A proline, followed in its loop by a glycine, lay at the heart of the site studied here on the HicB-like antitoxin of toxin-antitoxin system domain-containing protein. The binder was an antibody Fv. All structures and effects on binding were computed, and none was measured in a laboratory.

Target sequence: MIRTYQYYAIFNFAEDGINVTFPDLPGCITCGDSVDEALLMAKEALELFLDGEPVEDIPPPQWLMPELLNLKDKAYLIEASITYY

Starting design: VH: DVQLQESGPSLVKPSQTLSLTCSVTGDSISSKVWSWIRKFPGNRLEYMGYVNQIGLTDYNPSLKSRISITRDTSKNQYYLDLNSVTTEDTATYYCANLLRGYWGQGTLVTVSA VL: DIVLTQSPATLSVTPGNSVSLSCRASQSVGTHLHWYQQKSHESPRLLIKYASRLESGIPSRFSGSGSGTDFTLSINSVETEDFGMYFCQQWYVQPLTFGGGTKLEIK

Co-folded model of the target and the binder:
Amino acid sequence: MIRTYQYYAIFNFAEDGINVTFPDLPGCITCGDSVDEALLMAKEALELFLDGEPVEDIPPPQWLMPELLNLKDKAYLIEASITYY
Amino acid sequence: DVQLQESGPSLVKPSQTLSLTCSVTGDSISSKVWSWIRKFPGNRLEYMGYVNQIGLTDYNPSLKSRISITRDTSKNQYYLDLNSVTTEDTATYYCANLLRGYWGQGTLVTVSA
Amino acid sequence: DIVLTQSPATLSVTPGNSVSLSCRASQSVGTHLHWYQQKSHESPRLLIKYASRLESGIPSRFSGSGSGTDFTLSINSVETEDFGMYFCQQWYVQPLTFGGGTKLEIK
Repeated sequence: MIRTYQYYAIFNFAEDGINVTFPDLPGCITCGDSVDEALLMAKEALELFLDGEPVEDIPPPQWLMPELLNLKDKAYLIEASITYY
Repeated sequence: DVQLQESGPSLVKPSQTLSLTCSVTGDSISSKVWSWIRKFPGNRLEYMGYVNQIGLTDYNPSLKSRISITRDTSKNQYYLDLNSVTTEDTATYYCANLLRGYWGQGTLVTVSA
Repeated sequence: DIVLTQSPATLSVTPGNSVSLSCRASQSVGTHLHWYQQKSHESPRLLIKYASRLESGIPSRFSGSGSGTDFTLSINSVETEDFGMYFCQQWYVQPLTFGGGTKLEIK
């Protein structure tokens, strides 16, 4: 069975790259050197975070746009598909 | 079943580094987020930090200049180093996977001259 | 940091009666609020996750409710094994924080 999950990621643009966090998924963090790379890394981090978790343990998305503390931050909706056997 | 076990010294002198090991069985440390939590005398719990599936860390800002969390995936262990300890760092230290509710039994570390 | 204020600090109850424990967050945490029990000389035990999801293996007399800033843990017909400390914990806004706890004790 395949389930699809969507969560917002916050991209924080720093001088040495882009830091990626998921407000609804504590501990799901990554980074990239460009937006395209950070999008790929975000998808992979999300998949790794959710993989092997029972559905009842998946954090519920709040769909709350986190308050942006830095004008350079951007939010991206990230989708991951998880296969359950 | 996943099990976590803390190990390390029970007594540390002020100004030294407190170093603890968490040994994990029943799951790979590269598949989950693993945390360190401490409980002070008086039952106050404090989050210290975590290491995630790709080896990235986050630390409580209150500890950021003093804390380091590392891991060894070949030993299935992760570690806490807390530098420059004082008597205020006396606490029971737990390793945990907070998202799944798995905790070690805790180890009391006393910081005393 | 999000402050979680638990009340009451101590709650004395006769076994068989029902109780409610309060946790109030200083700002919204959505439903990312969890409840733990800790008995003397034991590790914390997860009871309720995401405000209202009962953890597997936890007796159904435990339940949770609330969202945003106001949360309640309810114990219907308290048993002698339920005495101990209860903590709420949020992990929506970094850093992760715990409440100060409620001690549930025999009256």

Numbering ran sequentially along each chain. Binder residues are marked HC (heavy chain) or LC (light chain), and unmarked residues belong to the target. Initially, the HC covered G27, the strand at I29 and T30, and the helix at L48 and F49, while the LC lay along P23 to P26 and P59 to Q62. Both chains reached the acidic stretch from E53 to D57.

Step 1 introduced HC Y50->W and HC N52->G, and the complex was predicted to be far less stable. In CDR-H2, the tyrosine had rested on G27 and I29 while the asparagine hydrogen-bonded to their backbone. The variant could not be placed reliably. Glycine lacks a side chain for those bonds and tryptophan needs more room, so either may have contributed.

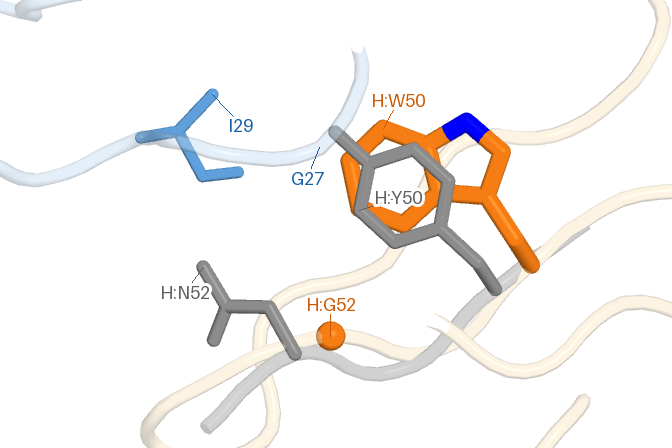
HC Y50->W and HC N52->G near G27 and I29, with old side chains in gray, new ones in orange and target residues in blue. Each close-up shows one of several predicted models, with close polar atoms joined by dashes; the text counts only contacts that most of the models share.

Step 2 tested HC R100->I with LC G30->I, and the computed verdict was strongly detrimental. The CDR-H3 arginine had formed salt bridges with E53 and D57, whereas the glycine had only grazed Q62. No dependable binding mode emerged. Removing a positive charge from an acidic patch was a plausible cause, although it was not tested alone.

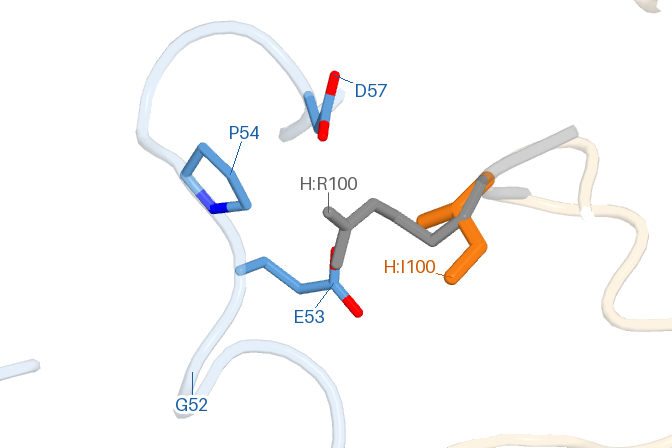
HC R100->I beside G52, E53, P54 and D57.

In step 3, LC G30->H and LC W91->D left predicted binding about as tight as before. The histidine lay against Q62 and hydrogen-bonded to it, and the aspartate kept the tryptophan's contact with P26. HC L99 gained contact with E53 and P59, while LC Y92 lost D24. The large ring at LC 91 thus appeared dispensable in this pairing. The starting design remained the current lead.

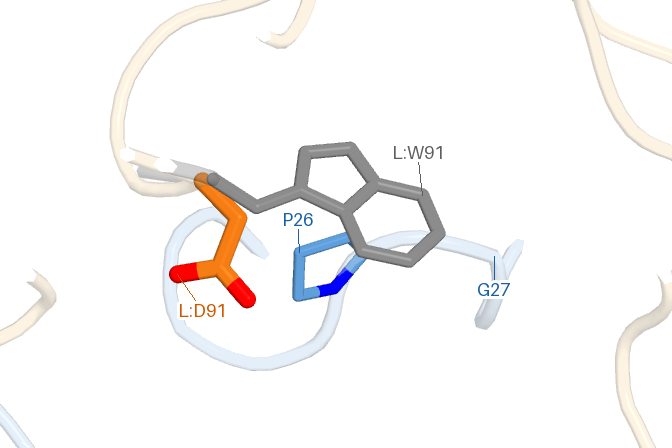
LC W91->D beside P26 and G27.

In step 4, HC T57->S with LC T31->K was predicted to be highly unfavorable. The HC threonine had merely brushed I29, but the CDR-L1 threonine had hydrogen-bonded to Q62 through both side chain and backbone. A long, charged lysine may have fitted poorly there, though the modelled arrangement was too uncertain to show it.

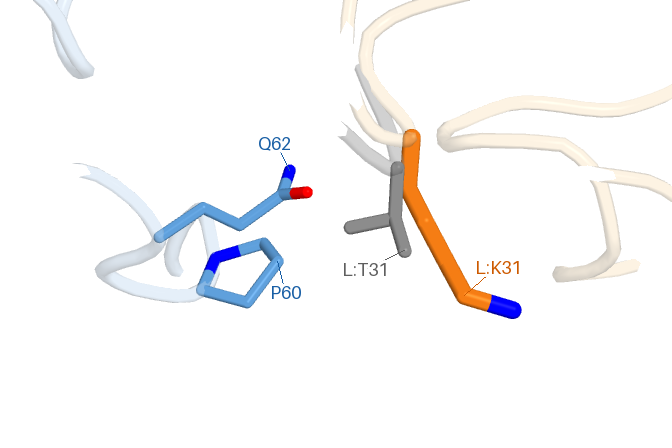
LC T31->K near P60 and Q62.

Step 5 combined HC I54->L, LC G30->H and LC W91->D, and the complex was expected to be more stable. The LC side chains again met Q62 and P26. Only HC I54->L distinguished this variant from step 3, which tied the gain to it in this background. Isoleucine had lain against T30, whereas leucine, branching farther from the backbone, reached the hydrophobic L48. Neighboring HC Q53 also gained a hydrogen bond to the L48 backbone. All three mutations entered the current lead.

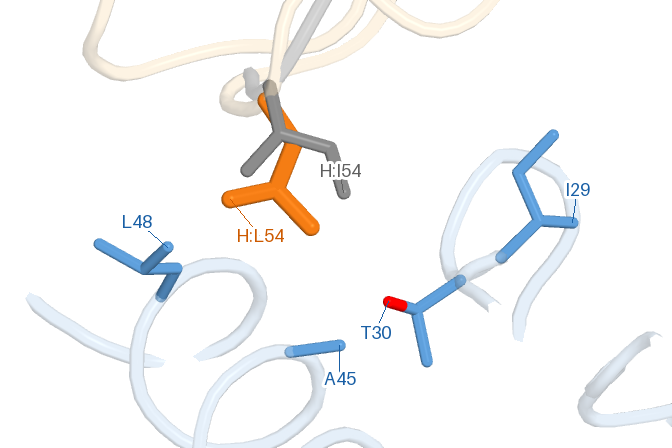
HC I54->L among I29, T30, A45 and L48.

For step 6, HC L54->Q with LC Y92->W, the modelled effect was severely detrimental. Glutamine still touched L48 but offered a polar amide to a nonpolar partner. Tryptophan extended the tyrosine's contact with P23 to D24 and Q62, while HC L99 lost E53 and HC R100 lost P54. A broader local contact therefore did not ensure a better prediction.

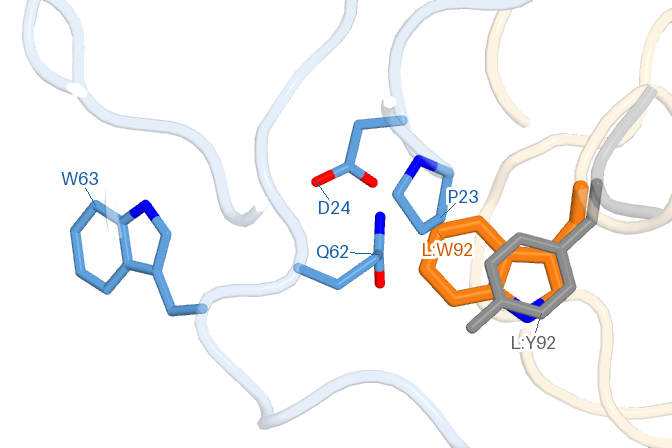
LC Y92->W beside P23, D24, Q62 and W63.

In step 7, HC D58->N and LC H30->N left the binder with much weaker predicted binding. The aspartate had made no persistent target contact, and the histidine had leaned on Q62. The variant's position on the target was unresolved, and the earlier contacts did not explain so large a loss.

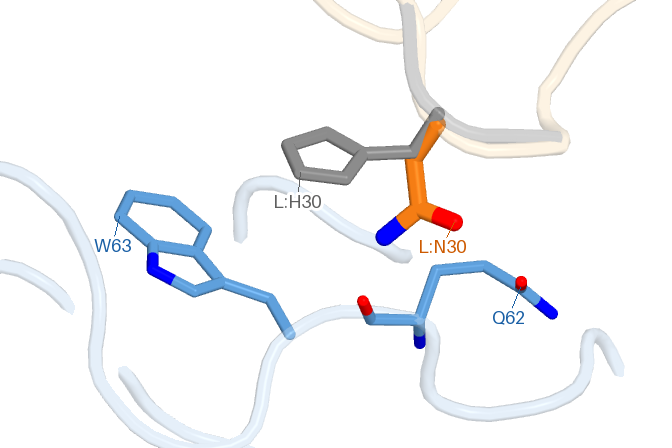
LC H30->N near Q62 and W63, with the variant overlaid on the earlier design's pose.

In step 8, HC L99->Q with LC H30->Y was computed to be unfavorable. The CDR-H3 leucine had spanned F49, E53 and P59, but glutamine retained only F49, and the salt bridge from HC K32 to E53 disappeared. Tyrosine preserved the histidine's contact with Q62. This suggested, without isolating it, a preference for a nonpolar side chain at HC 99.

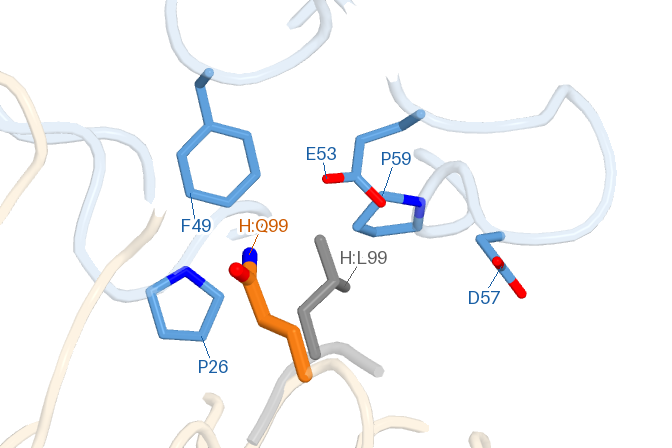
HC L99->Q among P26, F49, E53, D57 and P59.

With HC Y50->R, HC L56->N and LC Y92->T in step 9, the modelled complex became far less stable. Arginine touched P26 and G27 but lost the tyrosine's hydrogen bond to the G27 backbone. Asparagine stayed on I29 and added a backbone hydrogen bond, while threonine scarcely reached P23, where the LC tyrosine had rested. Exchanging rings and a leucine for polar groups probably suited these largely nonpolar surfaces poorly.

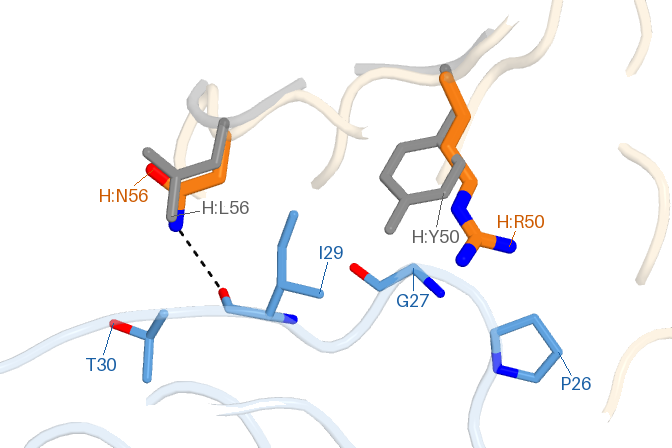
HC Y50->R and HC L56->N near P26, G27, I29 and T30.

Step 10 examined LC T31->N with LC R53->S, and the predicted verdict was strongly detrimental. Asparagine maintained a hydrogen bond to Q62. The CDR-L2 arginine had bonded to the backbone of E56 and I58, but the short serine made no lasting contact, and LC Y50 lost P60. The loss of reach at LC 53 seemed the likelier cause.

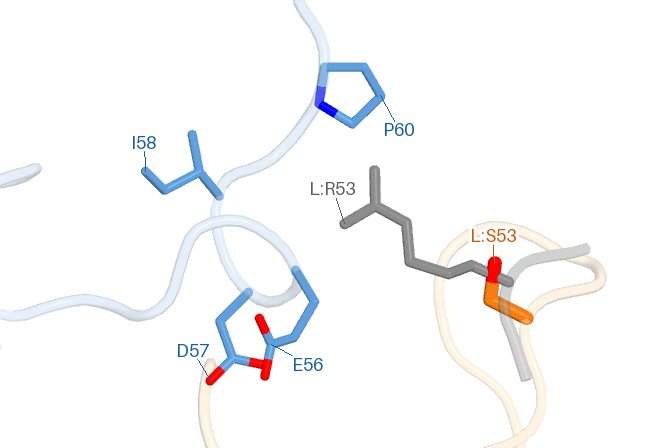
LC R53->S near E56, D57, I58 and P60.

In step 11, HC D58->N and LC R53->K greatly weakened expected binding. Lysine kept the charge and the bond to E56 but not that to I58, consistent with arginine's forked guanidinium group bridging backbone oxygens more readily. Salt bridges from HC K32 to E53 and LC K49 to D57 also vanished. HC 58 stayed clear of the target, but its mutation had also featured in step 7 and could not be dismissed.

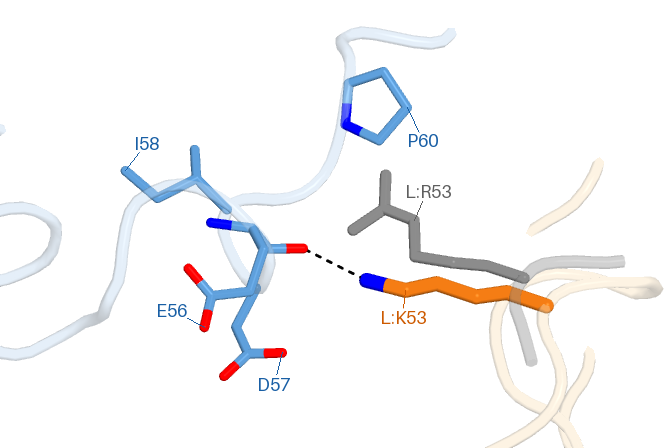
LC R53->K near E56, D57, I58 and P60.

In step 12, HC L54->V, LC T31->G and LC Y92->F were together unfavorable for predicted binding. The shorter valine hardly reached L48, and hydrogen bonds from HC N52 to I29 and HC Q53 to L48 were lost. Glycine bonded to Q62 through its backbone only, while phenylalanine kept P23 and added W63. The result fitted a need for leucine's reach at HC 54, without establishing it.

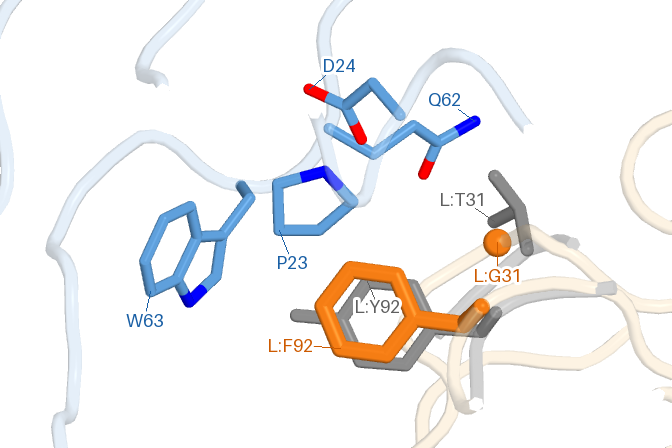
LC Y92->F and LC T31->G near P23, D24, Q62 and W63.

Step 13 introduced HC I29->V and LC L96->Y, and the complex was predicted to be more stable. Neither side chain at HC 29 engaged the target consistently. The CDR-L3 leucine had not done so either, but tyrosine reached P26, and aromatic rings generally stack well on proline. That contact offered the simplest explanation and came despite a lost hydrogen bond from HC Y50 to G27. Both mutations joined the current lead.

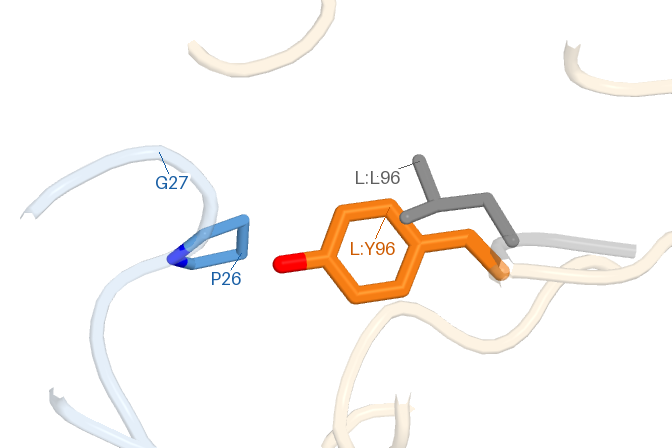
LC L96->Y beside P26 and G27.

For step 14, LC V93->N with LC P95->K, the computed verdict was beneficial. Neither original residue had held a stable target contact. Asparagine settled against P23 and formed a backbone-to-backbone hydrogen bond with it, while lysine only skimmed L69. Between them, the unchanged LC Q94 gained contact with T21 and hydrogen bonds to the backbone of F22 and L25. Removing the proline may have let CDR-L3 adopt a better-fitting shape. The pair was carried forward.

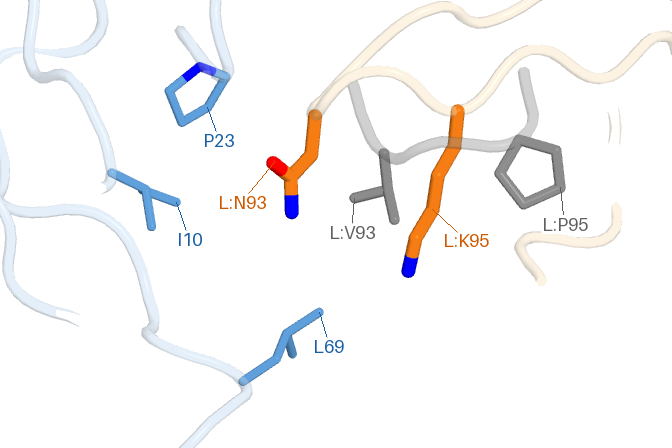
LC V93->N and LC P95->K near I10, P23 and L69.

In step 15, HC T57->S and LC Y92->F left predicted binding essentially unchanged, and the current lead was kept. Serine brushed I29 as threonine had, and phenylalanine retained P23 while adding W63. The tyrosine hydroxyl thus seemed unnecessary. Although the background differed, this tolerance pointed toward LC T31->K as the problem in step 4 and away from LC Y92->F in step 12.

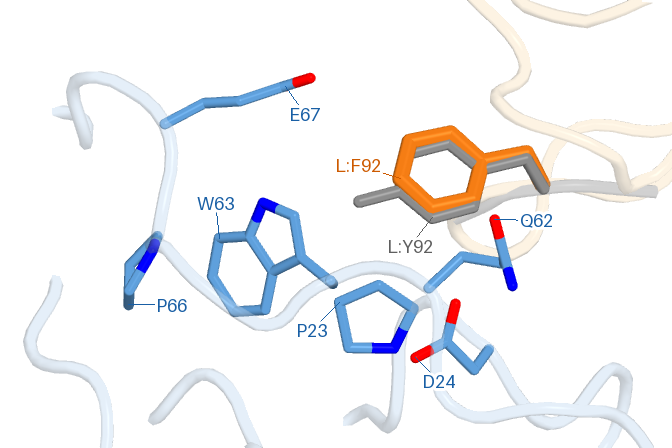
LC Y92->F near P23, D24, Q62, W63 and P66.

The best design came from step 14 and carried HC I29->V, HC I54->L, LC G30->H, LC W91->D, LC V93->N, LC P95->K and LC L96->Y. It was predicted to bind far better than the start, with a confidently modelled interface.

Final design: VH: DVQLQESGPSLVKPSQTLSLTCSVTGDSVSSKVWSWIRKFPGNRLEYMGYVNQLGLTDYNPSLKSRISITRDTSKNQYYLDLNSVTTEDTATYYCANLLRGYWGQGTLVTVSA VL: DIVLTQSPATLSVTPGNSVSLSCRASQSVHTHLHWYQQKSHESPRLLIKYASRLESGIPSRFSGSGSGTDFTLSINSVETEDFGMYFCQQDYNQKYTFGGGTKLEIK

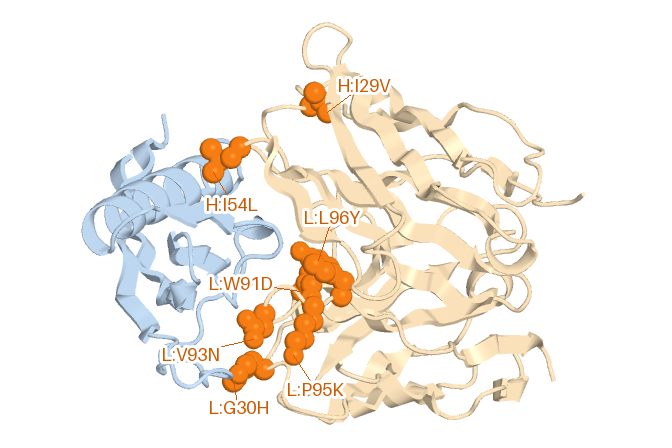
The final complex, with the target in pale blue, the binder in pale orange and side chains differing from the start as orange spheres.

Overall, the predictions favored a binder that paired nonpolar packing with hydrogen bonds to the target's backbone. Around P26 and G27, this meant tyrosines at HC 50 and LC 96 and amides at HC N52 and LC Q94, with LC N93 and a tyrosine or phenylalanine at LC 92 against P23. Leucines suited HC 54 against A45 and L48, HC 56 against I29 and T30, and HC 99 against F49 and P59. The acidic stretch was best met by HC K32, HC R100 and LC K49, with arginine at LC 53 bridging the E56 and I58 backbone.

The predictions disfavored variants that removed either arginine, put polar groups in place of those leucines, shortened HC 54, replaced HC Y50 or HC N52, placed lysine at LC 31 or neutralized HC D58. Because mutations were always made in combination, these single-position preferences remained inferences.